A nanobody against a SnoaL-like protein

The starting design was a 114-residue nanobody that set all three of its CDR loops against a SnoaL-like protein from Pseudonocardiaceae. All structures and binding changes described here came from a computational model, not from measurement.

Target sequence: MVLDATTRTELLDLYGRYAQAIDANDGDRWIECWLPEATFVPGVGAATAGRPIVGHAQLRSFAERRPDDYPRARILTTNHTFEQASDHIAGRCYGLVVDVGGDRPELAAHVVYHDEIVRYEGRWCFRARRPEADVEHRRRS

Starting design: DVQLQESGGGLVQAGGSLRLSCAASGSILDFLTVGWWRQAPGKEREFVARIVGGYYIVLADSVKGRFTISIDSAENTLALQMNRLKPEDTAVYYCFAYFFEDYWGQGTQVTVSS

In silico complex, binder last:
């Protein structure tokens, strides 16, 4: 089923608020993007093997460390698609991590996110976010 | 429980190179941060290098241009390539991992003679 334009606009706003909040070290606004029991697998590479961050307490701790862990990183997302699943909206997008610490911005990483998004207390929230599995597995005969 | 084991330390002359390795009992990519710290006799442990999220590299200013940190996911190891070593690099080097708790290896001695 194709999502209507209003819903798609609201979902894109969620992604924008997410990125701006985490990059601004605004943990309170970033936490508002997540269900209380949401799961987040950060990073790239062996995505499905990664250990999830679970719940607001761990998510908040992750956000608090971000200025030290990723001192000059900015996250951008693009190429968003959304599909209605049985109990959530399935989101897929490209994530780009840009390092802005040098003379010019440099691409630090590319990731494909798979997201589960649900309506919670009148707003869209992530239930889960994980990176896509390593592309190398697609070349197996 | 997480176990980290360093190897590759030893004695080397100034200007030489060493490669340290750290093996983890679980997947190295399960951690939010992995890295290397070092401690010289009589000094506090100091940061050397880290990888965050499996991709984002931070190096201490004192080792930039000389040290390289990497993950070998096939071997499940964290590596530190140390080039152009100086006597000031002499220390015990510790593998470090973080996932809401700190995990440390036992350390490996690196000695750089003048």
């Amino acid at each position: 089923m194709v999502l209507d334009a209003t819903t798609r606009t609201e979902l894109l706003d969620l992604y924008g608020r997410y990125a701006q909040a985490i990059d601004a070290n605004d943990g309170d606004r970033w936490i508002e993007c997540w269900l209380p029991e949401a799961t987040f697998v950060p990073g790239v590479g062996a995505a499905t093997a990664g250990r999830p961050i679970v719940g607001h307490a761990q998510l908040r701790s992750f956000a608090e460390r971000r200025p030290d862990d990723y001192p000059r990183a900015r996250i951008l997302t693009t190429n968003h698609t959304f599909e209605q699943a049985s109990d959530h909206i399935a989101g897929r997008c490209y994530g780009l991590v840009v390092d802005v610490g040098g003379d010019r911005p440099e691409l630090a990483a590319h990731v494909v996110y798979h997201d589960e998004i649900v309506r919670y207390e009148g707003r869209w929230c992530f239930r889960a976010r994980r990176p896509e599995a390593d592309v190398e597995h697609r070349r197996r005969s | 429980d997480v176990q980290l084991q360093e190897s590759g330390g030893g004695l080397v002359q100034a200007g030489g190179s060493l490669r340290l390795s750290c093996a983890a009992s679980g997947s190295i990519l399960d951690f939010l941060t992995v890295g290397w710290w070092r401690q010289a006799p009589g000094k506090e442990r100091e940061f050397v290098a880290r990888i965050v999220g499996g991709y984002y590299i931070v190096l201490a200013d004192s080792v930039k241009g000389r040290f390289t940190i990497s993950i070998d996911s096939a071997e499940n190891t964290l590596a530190l390539q140390m080039n152009r070593l100086k006597p000031e690099d002499t220390a015990v080097y510790y593998c470090f991992a973080y996932f809401f708790e700190d995990y440390w290896g036992q350390g490996t001695q690196v000695t750089v003679s003048s």

Residues are numbered sequentially along each chain, not by an antibody scheme, and belong to the binder unless assigned to the target. In CDR1, D30 lay against target R51, and L32 against target P42, I53 and F62. In CDR2, Y55 and Y56 covered a largely nonpolar patch around target Y70, V97 and A108. In CDR3, Y98 rested on target R65, F99 on target R51, and F100 on target I53, Q58 and S61.

The first trial, G53N+Y98Q, conferred greatly diminished predicted binding relative to the starting design. G53 had formed a backbone hydrogen bond with target V44, whereas N53 lay against target P42 and Y70 and hydrogen-bonded to the latter. Q98 still touched target R65, but Y55 lost target Y70 and Y56 lost target P71. This trial could not separate the effects of the two changes.

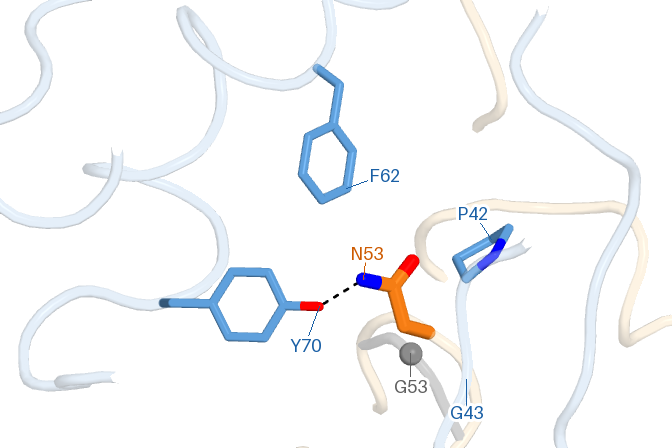
G53N, with the old side chain in gray, the new one in orange, and target P42, G43, F62 and Y70 in blue. Throughout, dashed lines are the polar contacts of just the one model drawn; the text follows the consensus of the predictions, so the two can differ.

With Y98K, the complex was predicted to be much less stable. The lysine formed a salt bridge with target D69, but brought a positive charge close to target R65, where the tyrosine had rested. The binder shifted, gaining CDR3 contacts while losing some in the other loops. Charge repulsion and the missing ring may both have contributed.

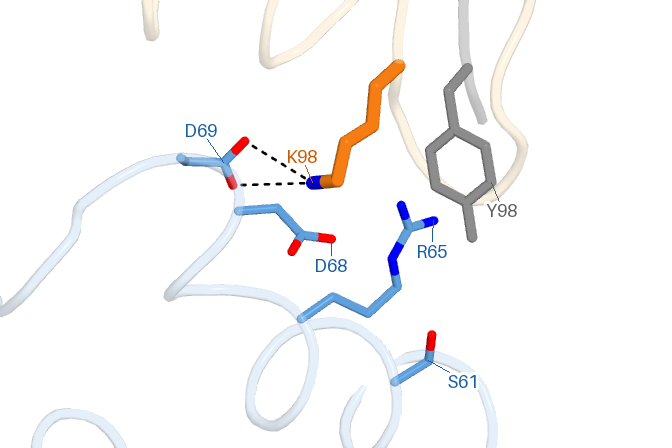
Y98K beside target S61, R65, D68 and D69.

The L32V+G53N variant was modelled as a far weaker binder than the starting design. No reliable placement emerged, so its contacts could not be read. Valine shortened a side chain that had reached target P42, I53 and F62, and asparagine added polar bulk near target V44, but neither could be singled out as the cause.

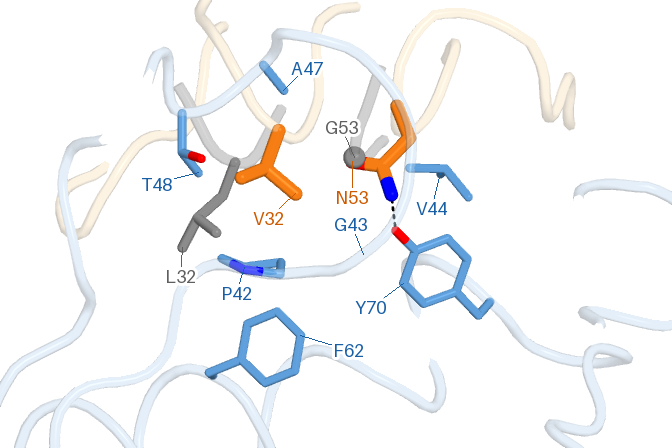
L32V+G53N with target P42, V44, F62 and Y70 among the surrounding residues.

Incorporating Y56L reduced predicted affinity. The tyrosine had spanned target Y70, P71, A73 and A108, with hydrogen bonds to target D99 and the backbone of target R72. Leucine kept only target Y70. A new salt bridge from R50 to target D69 apparently did not make up for the smaller side chain's lost reach.

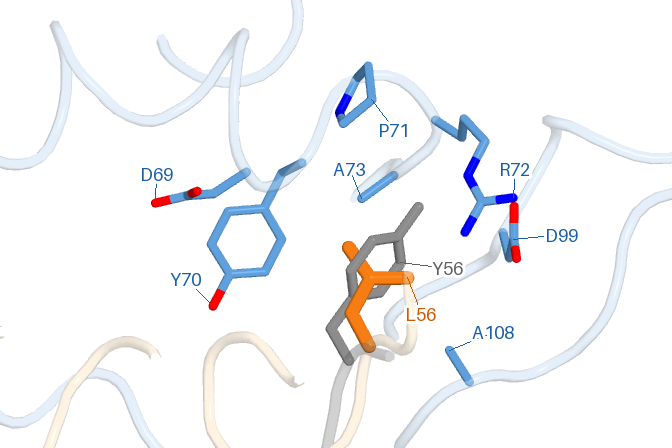
Y56L near target Y70, P71, R72, A73, D99 and A108.

Judged against the starting design, Y98Q alone conferred sharply diminished predicted binding. With an amide replacing the ring that had lain on target R65, the binder could not be placed with confidence. This change was therefore enough for a large loss without G53N, whose own effect remained unknown.

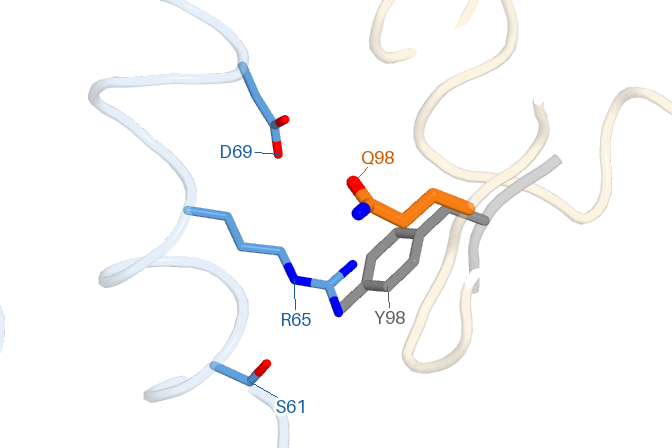
Y98Q near target S61, R65 and D69.

When the binder acquired G53A, the computed complex became more stable. Alanine made contact with target P42, while the backbone hydrogen bond to target V44 disappeared and L32 no longer reached that proline. A methyl group may suit the nonpolar proline ring, and alanine may also restrain a loop that glycine leaves flexible. This variant became the current lead.

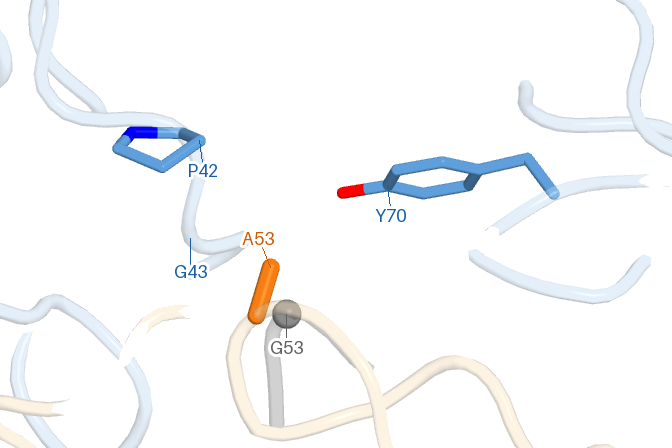
G53A beside target P42, G43 and Y70.

The R50Y+F100S variant was predicted to bind far more weakly than the current lead. It removed both the arginine that had hydrogen-bonded to the backbone of target D68 and the ring that had covered target I53, Q58 and S61. Its position on the target was uncertain, and either change or both could have been responsible.

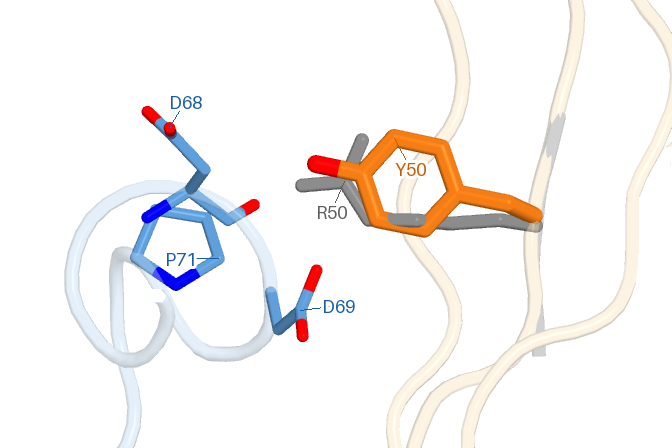
R50Y, laid onto the earlier design's pose, with target D68, D69 and P71.

Incorporating T33V boosted predicted affinity. Both side chains only grazed target R65 and D69, so the contacts did not explain the gain. Valine resembles threonine in shape, with a methyl in place of the hydroxyl, which suggested a preference for nonpolar character at this CDR1 position. T33V joined G53A in the current lead.

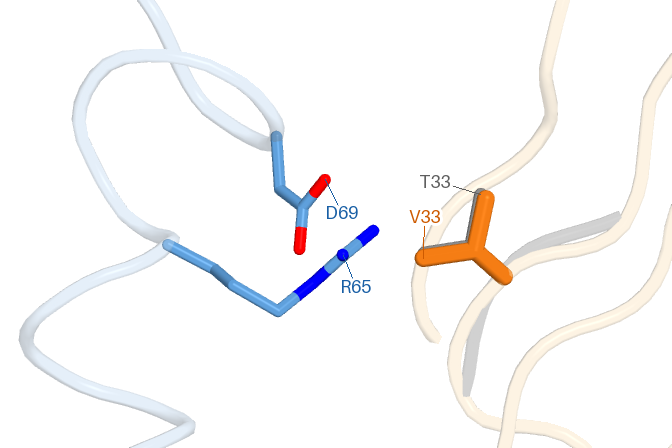
T33V near target R65 and D69.

Compared with that lead, F100W conferred diminished predicted binding. Tryptophan met target I53, Q58 and S61, just as phenylalanine had. The larger ring found no new partners and may have fitted less comfortably against the target helix, although the contacts themselves showed no cause.

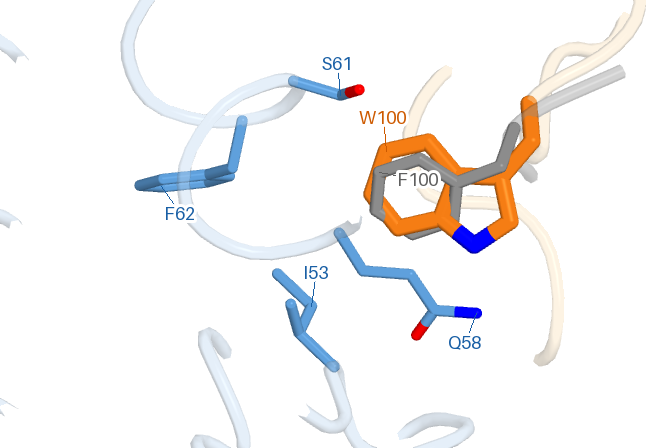
F100W with target I53, Q58, S61 and F62.

With D30N, the complex was expected to be about as stable as before. Asparagine stayed against target R51 and added a hydrogen bond to its backbone, while L29 reached target A46 and A47, and Y55 reached target Y70. Losing a negative charge beside an arginine may have offset these additions. The change was not kept.

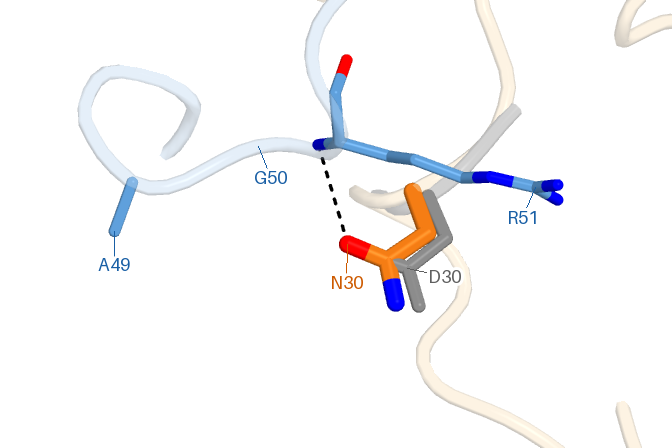
D30N beside target A49, G50 and R51.

The Y98E variant was computed to be a much weaker binder than the current lead. Glutamate might have seemed a natural partner for target R65, yet no dependable bound arrangement was found. Positive, neutral and negative replacements had now all fared badly, suggesting that the arginine was better matched by tyrosine's broad aromatic surface than by a flexible polar chain.

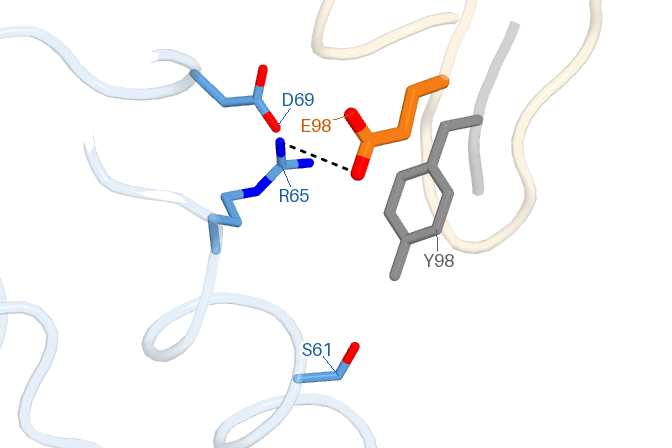
Y98E with target S61, R65 and D69.

Incorporating L29T+V52A raised predicted affinity. L29 had rested on target T48, whereas T29 only brushed target T48 and G50. A52 kept valine's contacts with target D69 and Y70. Elsewhere, V33 settled against target D69, Y55 gained target Y70, and L32 exchanged target F62 for target I53. The smaller side chains may have let their neighbors sit closer, though neither change was tested alone. Both were carried into the current lead.

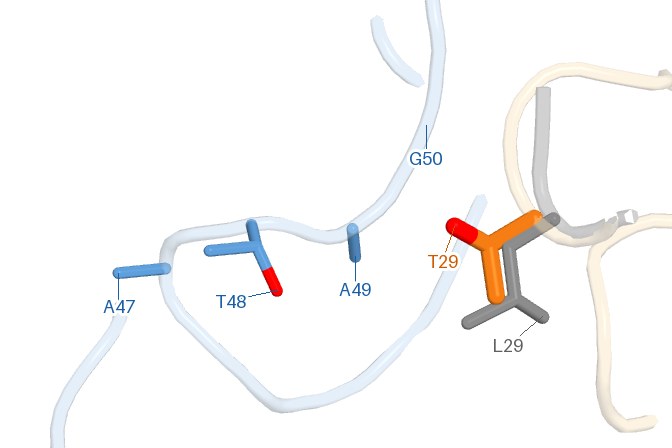
L29T near target A47, T48, A49 and G50.

Judged against the new lead, V33H+Y56I conferred much poorer predicted binding. Histidine hydrogen-bonded to target D69, but isoleucine retained only target Y70 from the tyrosine's broad footprint, and A53 lost target P42. The shrunken contact at position 56 recalled Y56L, although the histidine could also have contributed to the loss.

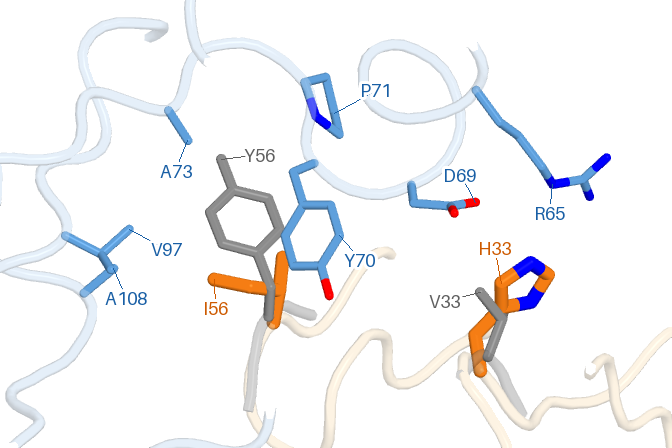
V33H+Y56I with target R65, D69, Y70, P71, A73, V97 and A108.

When the binder acquired V33Q, the modelled complex became far less stable. Like histidine, glutamine replaced valine's packing against target D69 with a hydrogen bond. L32 regained target F62, while Y56 lost its bond to the backbone of target A73. A longer polar side chain probably cost more in crowding and shed water than its hydrogen bond repaid, consistent with valine's earlier advantage over polar threonine.

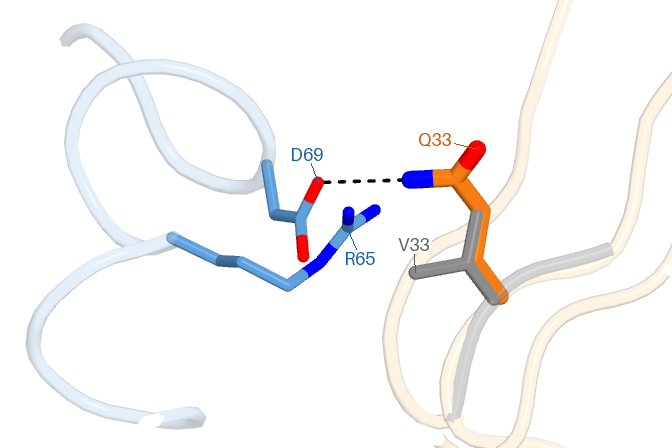
V33Q beside target R65 and D69.

The Y56F variant was about the same as the current lead in predicted binding. Phenylalanine gave up the hydrogen bonds to target D99 and the backbone of target R72 and A73, yet still lay against target Y70, P71, A73, V97, D99 and A108. Set beside the leucine result, this implied that the ring mattered more than the hydroxyl. The lead retained tyrosine.

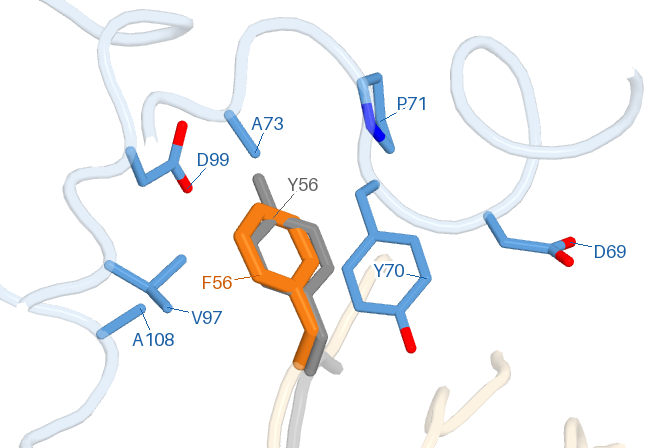
Y56F among target Y70, P71, A73, V97, D99 and A108.

Incorporating Y55I lowered predicted affinity. Isoleucine kept target V44 and A109 and added target G43, but no longer reached target Y70 or V97. Neighboring Y56 traded its bonds to the backbone of target R72 and A73 for one to that of target P71, against which it no longer packed. The ring at position 55 thus seemed both to span the patch and to position its neighbor. The change was dropped.

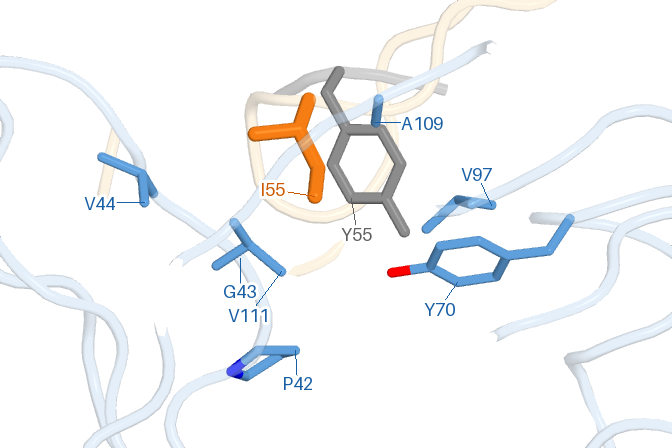
Y55I near target G43, V44, Y70, V97 and A109.

The best design overall carried L29T+T33V+V52A+G53A. It was predicted to bind far better than the starting design, and its interface was modelled with confidence.

Final design: DVQLQESGGGLVQAGGSLRLSCAASGSITDFLVVGWWRQAPGKEREFVARIAAGYYIVLADSVKGRFTISIDSAENTLALQMNRLKPEDTAVYYCFAYFFEDYWGQGTQVTVSS

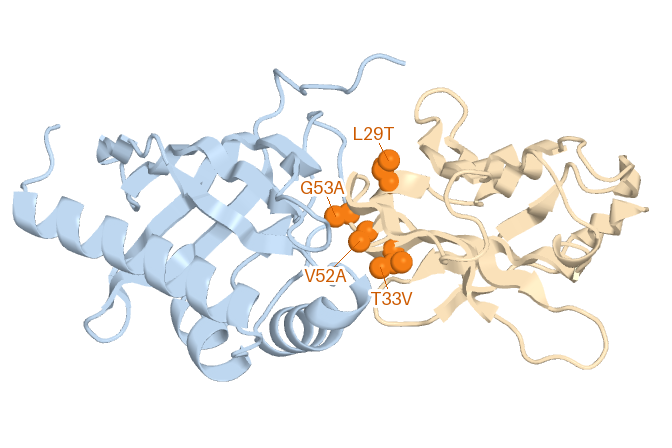
The final complex, with the target in pale blue, the binder in pale orange, and the side chains changed by L29T+T33V+V52A+G53A as orange spheres.

Against this target, the predictions favored an interface carried by aromatic rings: tyrosine at binder position 55 across target V44, Y70, V97 and A109, tyrosine or phenylalanine at 56 against target Y70, P71 and A108, and tyrosine at 98 on target R65. At 100, phenylalanine was preferred to tryptophan. Around these rings, they favored compact nonpolar residues, with valine at 33 beside target D69 and alanine at 53 on target P42. The smaller T29 and A52 were supported only as a pair.

The predictions disfavored aliphatic replacements at 55 and 56, flexible polar or charged residues at 98, longer polar residues at 33, and the paired changes R50Y+F100S and L32V+G53N. Added hydrogen bonds and salt bridges were poor guides to improvement. The favored designs kept their rings on the target and placed small side chains around them.